Researcher: The target is 2-amino-4-hydroxy-6-hydroxymethyldihydropteridine diphosphokinase, a folate biosynthesis enzyme from Gammaproteobacteria.

Its sequence is: MAEVFLSLGSNIDRQHNIHSGLNALAERFGELRLSPVYESEAVGFKGSPFFNLVVALHTALPVGELARALHDIERGHGRVRGEKKFASRTLDIDILTYDDAVGEVDGVKLPRGEILKHAFVLRPLADLAPETRHPENGRRYRELLAETDFKGQRLWQVPFRWPDGDITE

The starting minibinder, 72 residues long, is: SDELEELLIRFFREYAAGEYKGDEEAIPRYAYELLKRGRMPEQVRKLLIMVQNNADDSQVRQMASAVIQMAQ

Here is the predicted structure of the unmutated complex.
């Protein structure tokens, strides 16, 4: 079984789409571990903020099959049935790491470069797995978080409950 | 008459043909500027969806998603 870290994001019906995405992941892959959920906006943009979090799971699927399963979950979320090829996405799921794999595996770049570039990826990842080492540079995520200046990237932790509970606020 | 709109329509054609060689982050940033002018032509919306589905950097995809949502 491989240990996988995923980044999840949504900016449309955010609580519903994240909740539904987590339900789909749990049904497919079993037990999930979740980071805190953060609200974020892209630098220089006003409005349409995202919820972002990191999820850990285990799977026997190879990277390519995992990527296809995750793509199927994305395609199933928030879509209007019968719409044309330009329907917009309501849930974004990225593979961050697959065990200690480094390189391009089945068309997936591992570890994902955004771990080192974006606060909305590194902050929740370090919350969930502070002592886990980045597969390429060997640094613990808590160390990377402490050393990285994410100028202009602002995050705020928000209340969130799953699998059951109050989807408030 | 709008040079920004004409630029983005050209980007749409290039991106759709697999020939776009520019900075992918520029696309949602320019589309955001066009939206602030009160305009969102269908080709620009389609371009944003292609970026949302295909851009390598997740922040670029999120920027495209944000502009799409703001235009609705």
């Amino acid at each position: 079984m491989a240990e996988v870290f995923l980044s999840l994001g949504s900016n449309i019906d955010r609580q519903h789409n994240i909740h539904s995405g987590l339900n789909a992941l749990a049904e497919r892959f079993g037990e999930l571990r979740l980071s805190p959920v953060y609200e974020s906006e892209a630098v220089g943009f006003k409005g349409s903020p995202f919820f972002n979090l990191v999820v850990a799971l285990h799977t026997a699927l190879p990277v390519g099959e995992l990527a296809r399963a995750l793509h199927d979950i994305e395609r199933g979320h928030g879509r209007v049935r019968g719409e044309k090829k330009f329907a917009s996405r309501t849930l974004d799921i990225d593979i961050l790491t697959y065990d200690d794999a480094v390189g391009e595996v089945d068309g997936v770049k591992l570890p994902r470069g955004e771990i080192l570039k974006h606060a909305f990826v590194l902050r929740p990842l370090a919350d969930l797995a502070p002592e886990t080492r980045h597969p390429e540079n060997g640094r613990r995520y808590r160390e990377l978080l402490a050393e990285t200046d994410f100028k202009g990237q602002r995050l705020w932790q928000v209340p969130f409950r799953w699998p059951d509970g109050d989807i408030t606020e | 008459s709008d040079e920004l709109e004409e630029l983005l329509i050209r980007f749409f054609r290039e991106y759709a043909a697999g020939e776009y060689k520019g900075d992918e982050e520029a696309i949602p940033r320019y589309a955001y500027e066009l939206l602030k002018r009160g305009r969102m032509p269908e080709q620009v919306r389609k371009l944003l969806i292609m970026v949302q589905n295909n851009a390598d950097d997740s922040q670029v995809r999120q920027m495209a998603s944000a502009v799409i949502q703001m235009a609705q």

What is the site like?

Modeller: It combines the target's acidic strand residues Asp92 and Asp94, its aromatic Phe45, Phe50 and Phe120, and its charged Arg112, Glu114 and Lys117. The binder meets it mainly through helix 4 and the preceding loop. All structures and binding changes here are computational predictions, not measurements.

Researcher: What does Arg61→Lys do in the binder's helix 4?

Modeller: It ranks worse than the start. Arginine forms salt bridges with target Asp92 and Asp94, while lysine keeps only the one to Asp94. Arginine's broad charged tip probably spans the pair better.

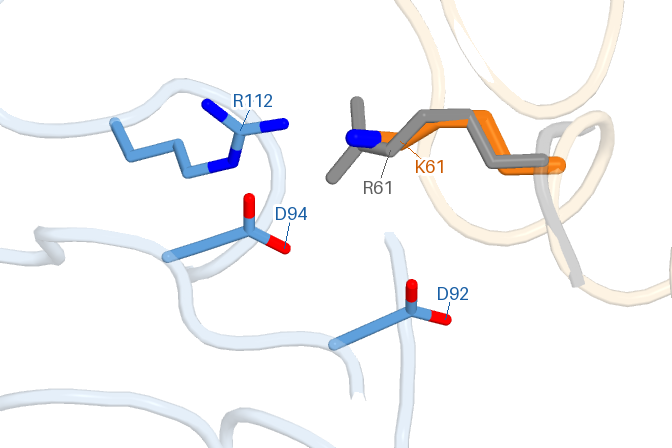
Arg61→Lys near target Asp92, Asp94 and Arg112, with the old side chain gray, the new one orange and target residues blue. In every panel, a dashed line is a polar contact in that particular model; the text counts only contacts that most of the models share.

Researcher: And Arg61→Pro?

Modeller: That variant ranks far worse, and cannot be placed reliably on the target. Proline removes the charge that pairs with the aspartates and may also distort the helix.

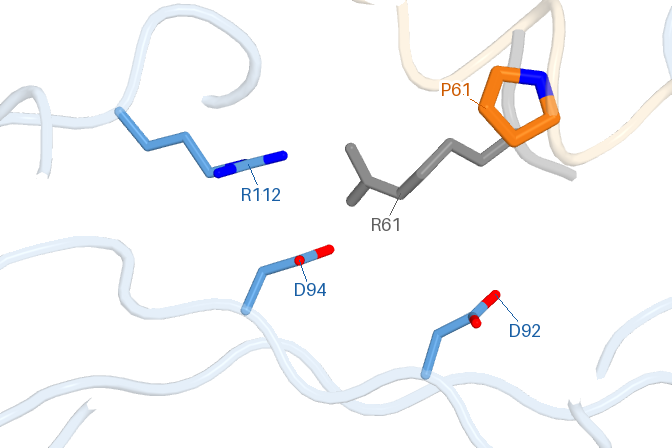
Arg61→Pro with target Asp92, Asp94 and Arg112.

Researcher: What about Ala17→Arg/Asp56→Glu/Ser58→Ala?

Modeller: Predicted binding is about the same. Binder position 17, in helix 1, makes no lasting contact either way. In the loop, Glu56 loses the backbone hydrogen bond to target Arg112. Ala58 keeps serine's backbone bond to target Glu114 and also rests against target Phe120. Losses and gains may cancel, and none of these swaps is kept.

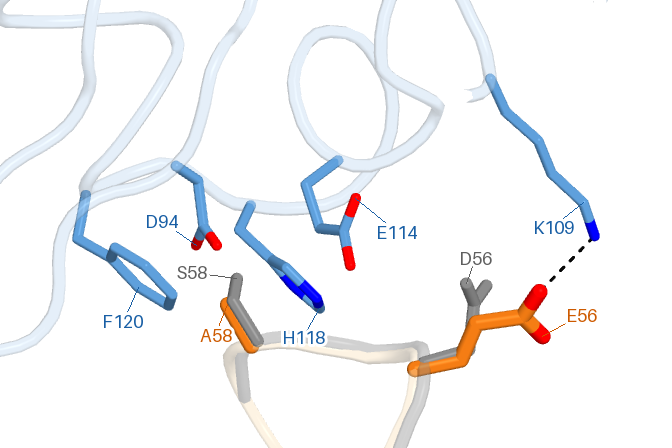
Ser58→Ala and Asp56→Glu among target Asp94, Lys109, Glu114, His118 and Phe120.

Researcher: How does Gln72→Met fare at the binder's tail?

Modeller: It ranks level with the start and is set aside. Methionine lies against target Arg79, where glutamine has no stable partner, but that contact appears to add little.

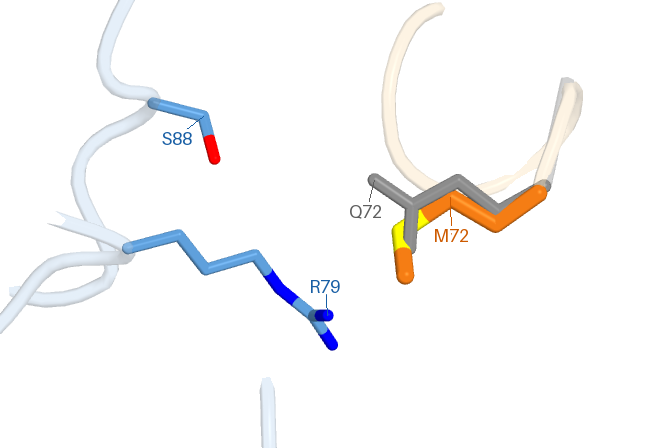
Gln72→Met beside target Arg79 and Ser88.

Researcher: And Gln62→Ile, in helix 4?

Modeller: The modelled interaction is essentially unchanged. Glutamine touches target Phe50 and Phe120, whereas isoleucine touches only Phe50. A more hydrophobic side chain brings no evident benefit here, so glutamine stays.

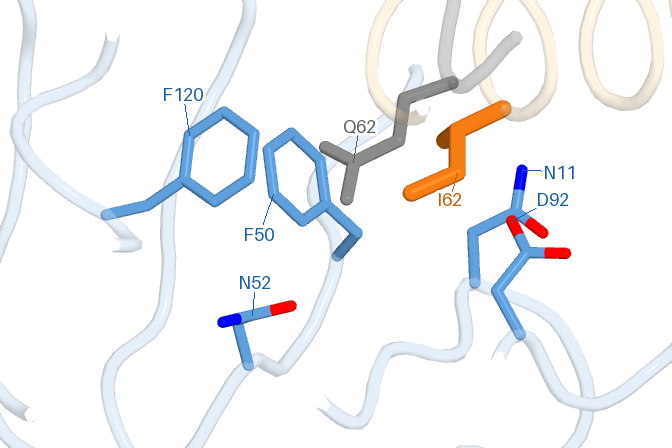
Gln62→Ile with target Asn11, Phe50 and Phe120.

Researcher: What happens with Ser58→Asn?

Modeller: It is predicted to weaken binding. The backbone bond to target Glu114 survives, and asparagine adds packing against that residue and target Phe120, so the contacts alone don't explain the decline. One possibility is that its polar amide is partly buried without a hydrogen-bond partner.

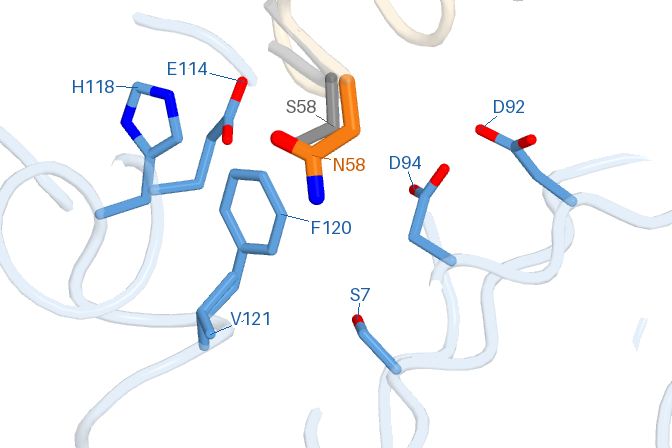
Ser58→Asn among target Asp92, Asp94, Glu114 and Phe120.

Researcher: What about Ser65→Asn/Gln69→Glu/Gln72→Tyr, toward the binder's end?

Modeller: This variant ranks worse, leaving the start as the best design so far. Asn65 gains a hydrogen bond to the backbone of target Arg89, Glu69 a salt bridge to target Arg79, and Tyr72 a backbone bond to target Arg81. However, binder Arg29 and Tyr32 lose their bonds to the target backbone at Val43 and Lys46. That trade may be unfavorable, though no single swap can be blamed.

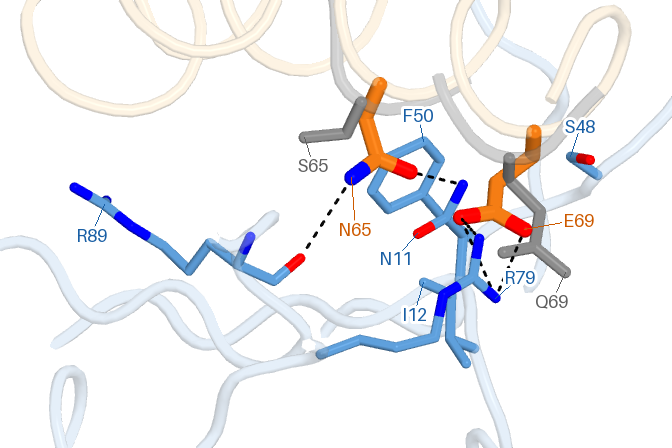
Ser65→Asn and Gln69→Glu with target Asn11, Ile12, Arg79 and Arg89.

Researcher: And Gln59→Phe/Gln62→Arg/Ala66→Ser?

Modeller: Predicted binding is far weaker, and no dependable bound arrangement emerges. The original residues face the target's aromatic surface, including Phe50, His118 and Phe120. Extra bulk and charge may fit poorly there, but the effects cannot be separated.

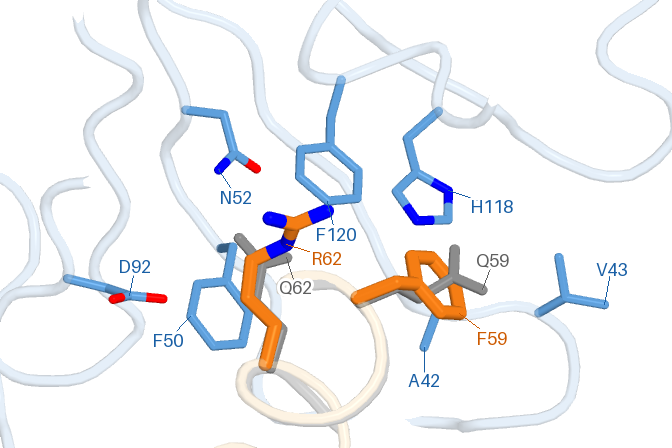
Gln62→Arg and Gln59→Phe, laid onto the earlier design's pose, near target Phe50, His118 and Phe120.

Researcher: What does Ser58→Met do?

Modeller: It is predicted to strengthen binding, and gives the best design so far. The backbone bond to target Glu114 goes, but methionine reaches the target's strands at Ser7, Asp92, Ile93 and Asp94, and touches its Phe120. A long, flexible, nonpolar side chain seems to fill space that serine, alanine and asparagine cannot reach.

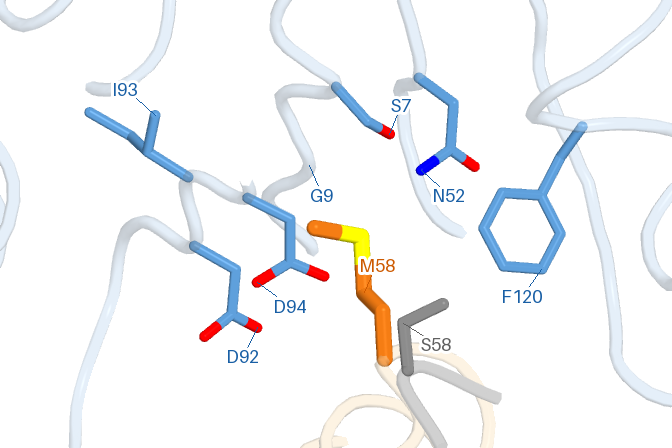
Ser58→Met among target Ser7, Asp92, Ile93, Asp94 and Phe120.

Researcher: With Met58 in place, what about Gln69→Met?

Modeller: The modelled interaction gets stronger, so Met69 is carried forward too. Both side chains lean on target Ile12 from late in helix 4. With the partner unchanged, the likely reason is that methionine suits its hydrocarbon surface better than an amide does.

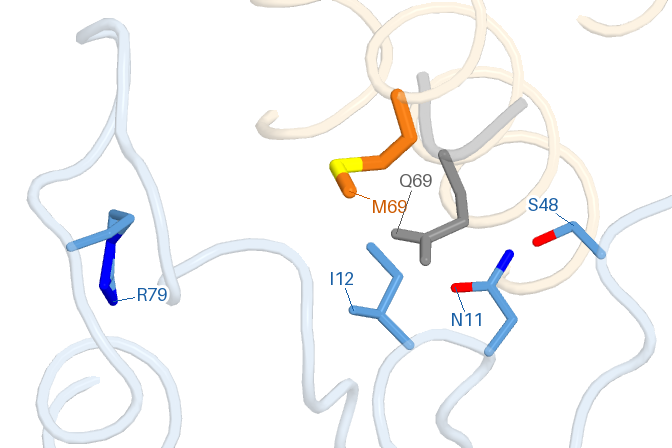
Gln69→Met beside target Asn11, Ile12, Ser48 and Arg79.

Researcher: How does Asp56→His/Asp57→Arg/Met58→His compare?

Modeller: It ranks far worse than the best design so far, and its position on the target is uncertain. The swaps remove the acids behind two salt bridges, binder Asp56 to target Arg112 and binder Asp57 to target Lys117. They also replace Met58 with a rigid polar ring. Any of these could contribute.

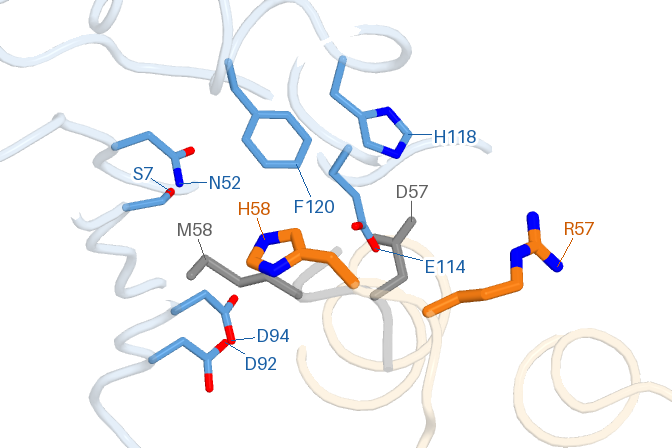
Met58→His and Asp57→Arg with target Ser7, Asp92, Asp94, Glu114 and His118.

Researcher: And Asp56→Asn alone?

Modeller: Predicted binding holds steady, and Asp56 stays. Asparagine keeps the backbone bond to target Arg112 and trades the salt bridge for hydrogen bonds to target Arg112 and Glu114. It also removes a negative charge near that glutamate, which may offset the lost attraction.

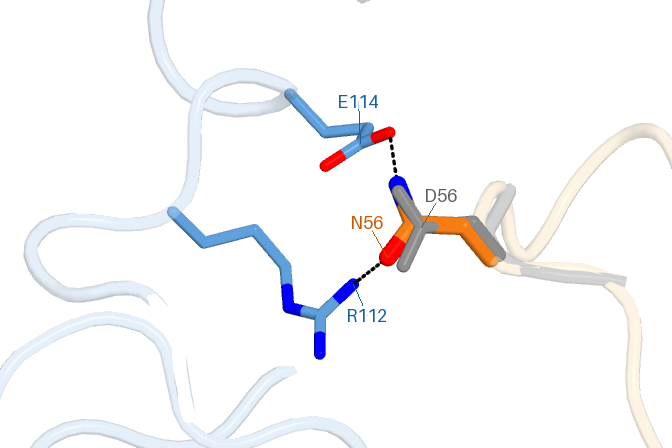
Asp56→Asn near target Arg112 and Glu114.

Researcher: What about Met70→Gln, near the end of helix 4?

Modeller: It ranks about the same and is not kept. Methionine only grazes target Lys46, and glutamine brushes the target loop from Lys46 to Ser48. Such light contact may explain the tolerance.

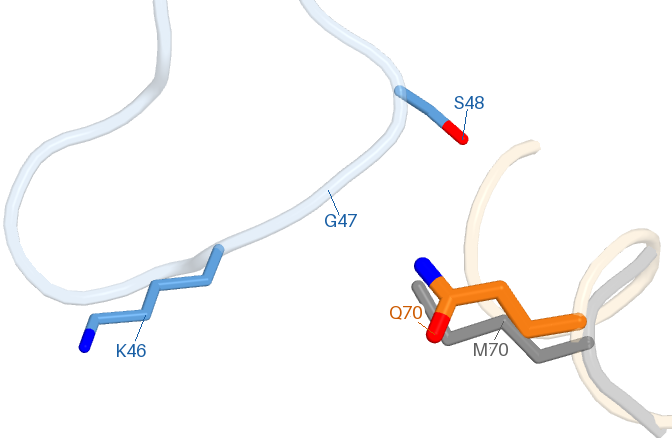
Met70→Gln beside target Lys46, Gly47 and Ser48.

Researcher: What comes of Ile49→Leu/Gln52→Arg/Gln59→Leu?

Modeller: This variant ranks better, and all three swaps enter the best design so far. In helix 3, position 49 has no persistent contact before or after, while Arg52 gives up glutamine's contacts with target Arg89 and just skims target Thr90. In helix 4, Leu59 keeps target Ala42, His118 and Phe120 as neighbors and adds Phe50. Leucine's fit to that largely nonpolar patch is a plausible cause, but no variant isolates it.

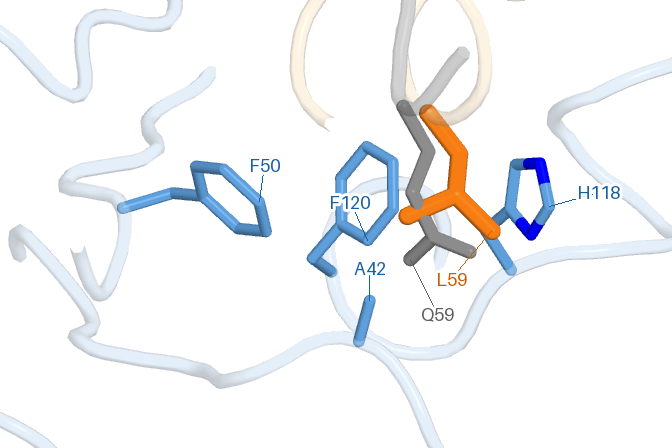
Gln59→Leu among target Ala42, Phe50, His118 and Phe120.

Researcher: And Asp56→Tyr/Leu59→Tyr/Arg61→Leu?

Modeller: The modelled interaction gets much weaker. Tyr56 loses the salt bridge to target Arg112, and Leu61 loses those to target Asp92 and Asp94. Tyr59 bonds to the backbone of target Val43 but leaves the target's Phe50 and Phe120. New helix 3 contacts with target Phe86 don't compensate. The earlier swaps at position 61 suggest that losing arginine is part of the cost.

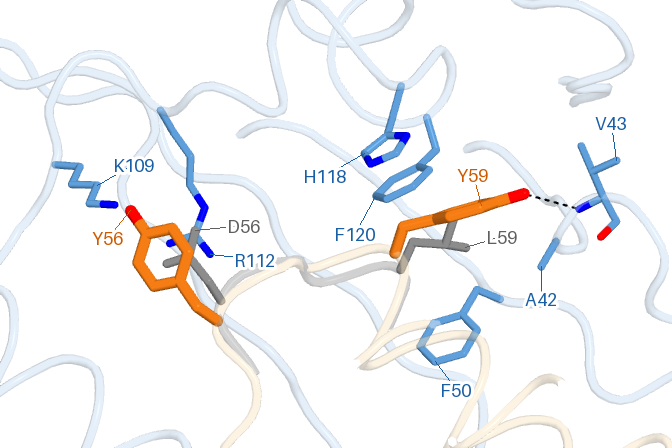
Leu59→Tyr and Asp56→Tyr with target Val43, Phe50, Lys109, Arg112 and Phe120.

Researcher: What does Tyr32→Trp do in helix 2?

Modeller: It leaves predicted binding about where it is, so tyrosine remains. Either ring sits against target Phe45. The larger one finds no new partner, and binder Met70 loses its contact with that phenylalanine.

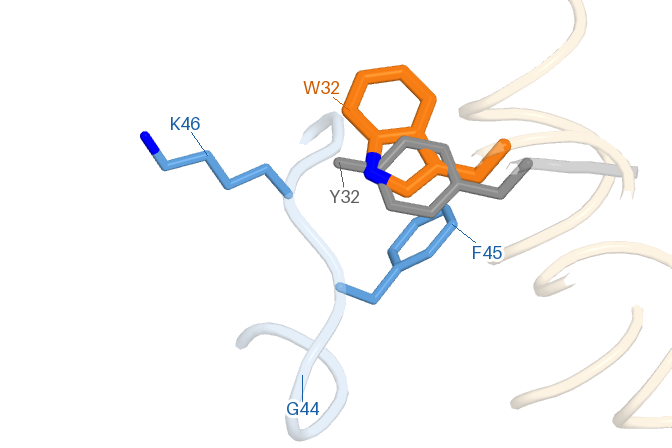
Tyr32→Trp beside target Gly44, Phe45 and Lys46.

Researcher: And Met63→Tyr, in helix 4?

Modeller: That swap is predicted to weaken binding and is dropped. Tyrosine keeps methionine's contacts with target Ala42 and Phe45, adds target Phe50, and hydrogen-bonds to the backbone of target Val43. Yet binder Leu59 loses touch with target Ala42, suggesting that the ring crowds its neighbor.

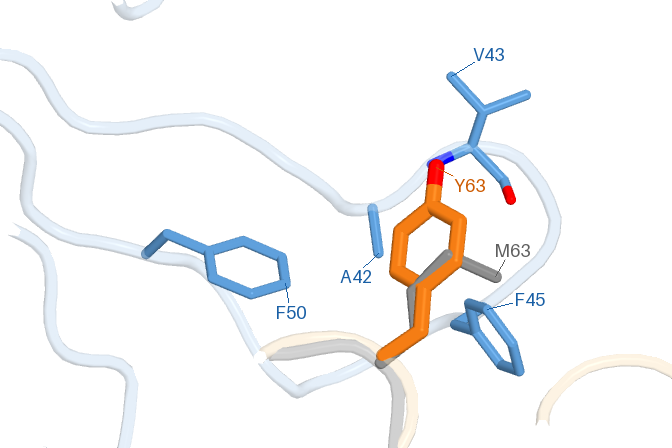
Met63→Tyr among target Ala42, Val43, Phe45 and Phe50.

Researcher: Which design is best overall?

Modeller: The one carrying Ile49→Leu/Gln52→Arg/Ser58→Met/Gln59→Leu/Gln69→Met. It ranks far better than the start, and its interface is predicted with confidence.

Its sequence is: SDELEELLIRFFREYAAGEYKGDEEAIPRYAYELLKRGRMPEQVRKLLLMVRNNADDMLVRQMASAVIMMAQ

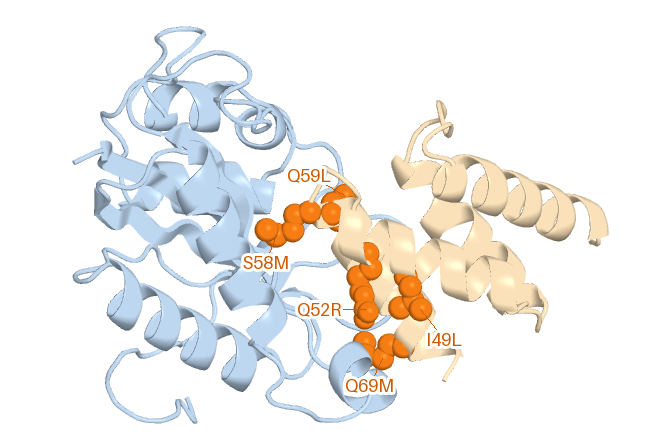
The final complex, with the target pale blue, the binder pale orange and side chains that differ from the start as orange spheres.

Researcher: So what does this target want from a binder?

Modeller: The predictions favor a largely nonpolar face on helix 4, with Arg61 bridging target Asp92 and Asp94. They favor methionine at binder position 58, reaching the target's strands, and at 69, against target Ile12. Leucine at 59 appears to suit the aromatic patch, though its support comes from a combined variant. Flexible Met63 and an aromatic ring at 32 help cover target Phe45. In the binder's loop, Asp57 pairs with target Lys117, and position 56 accepts aspartate or asparagine beside target Arg112.

The predictions argue against lysine or proline at 61, asparagine at 58, tyrosine at 63, and stripping several salt bridges at once. Extra contacts alone are a poor guide: the favored side chains match the surface they meet without displacing their neighbors.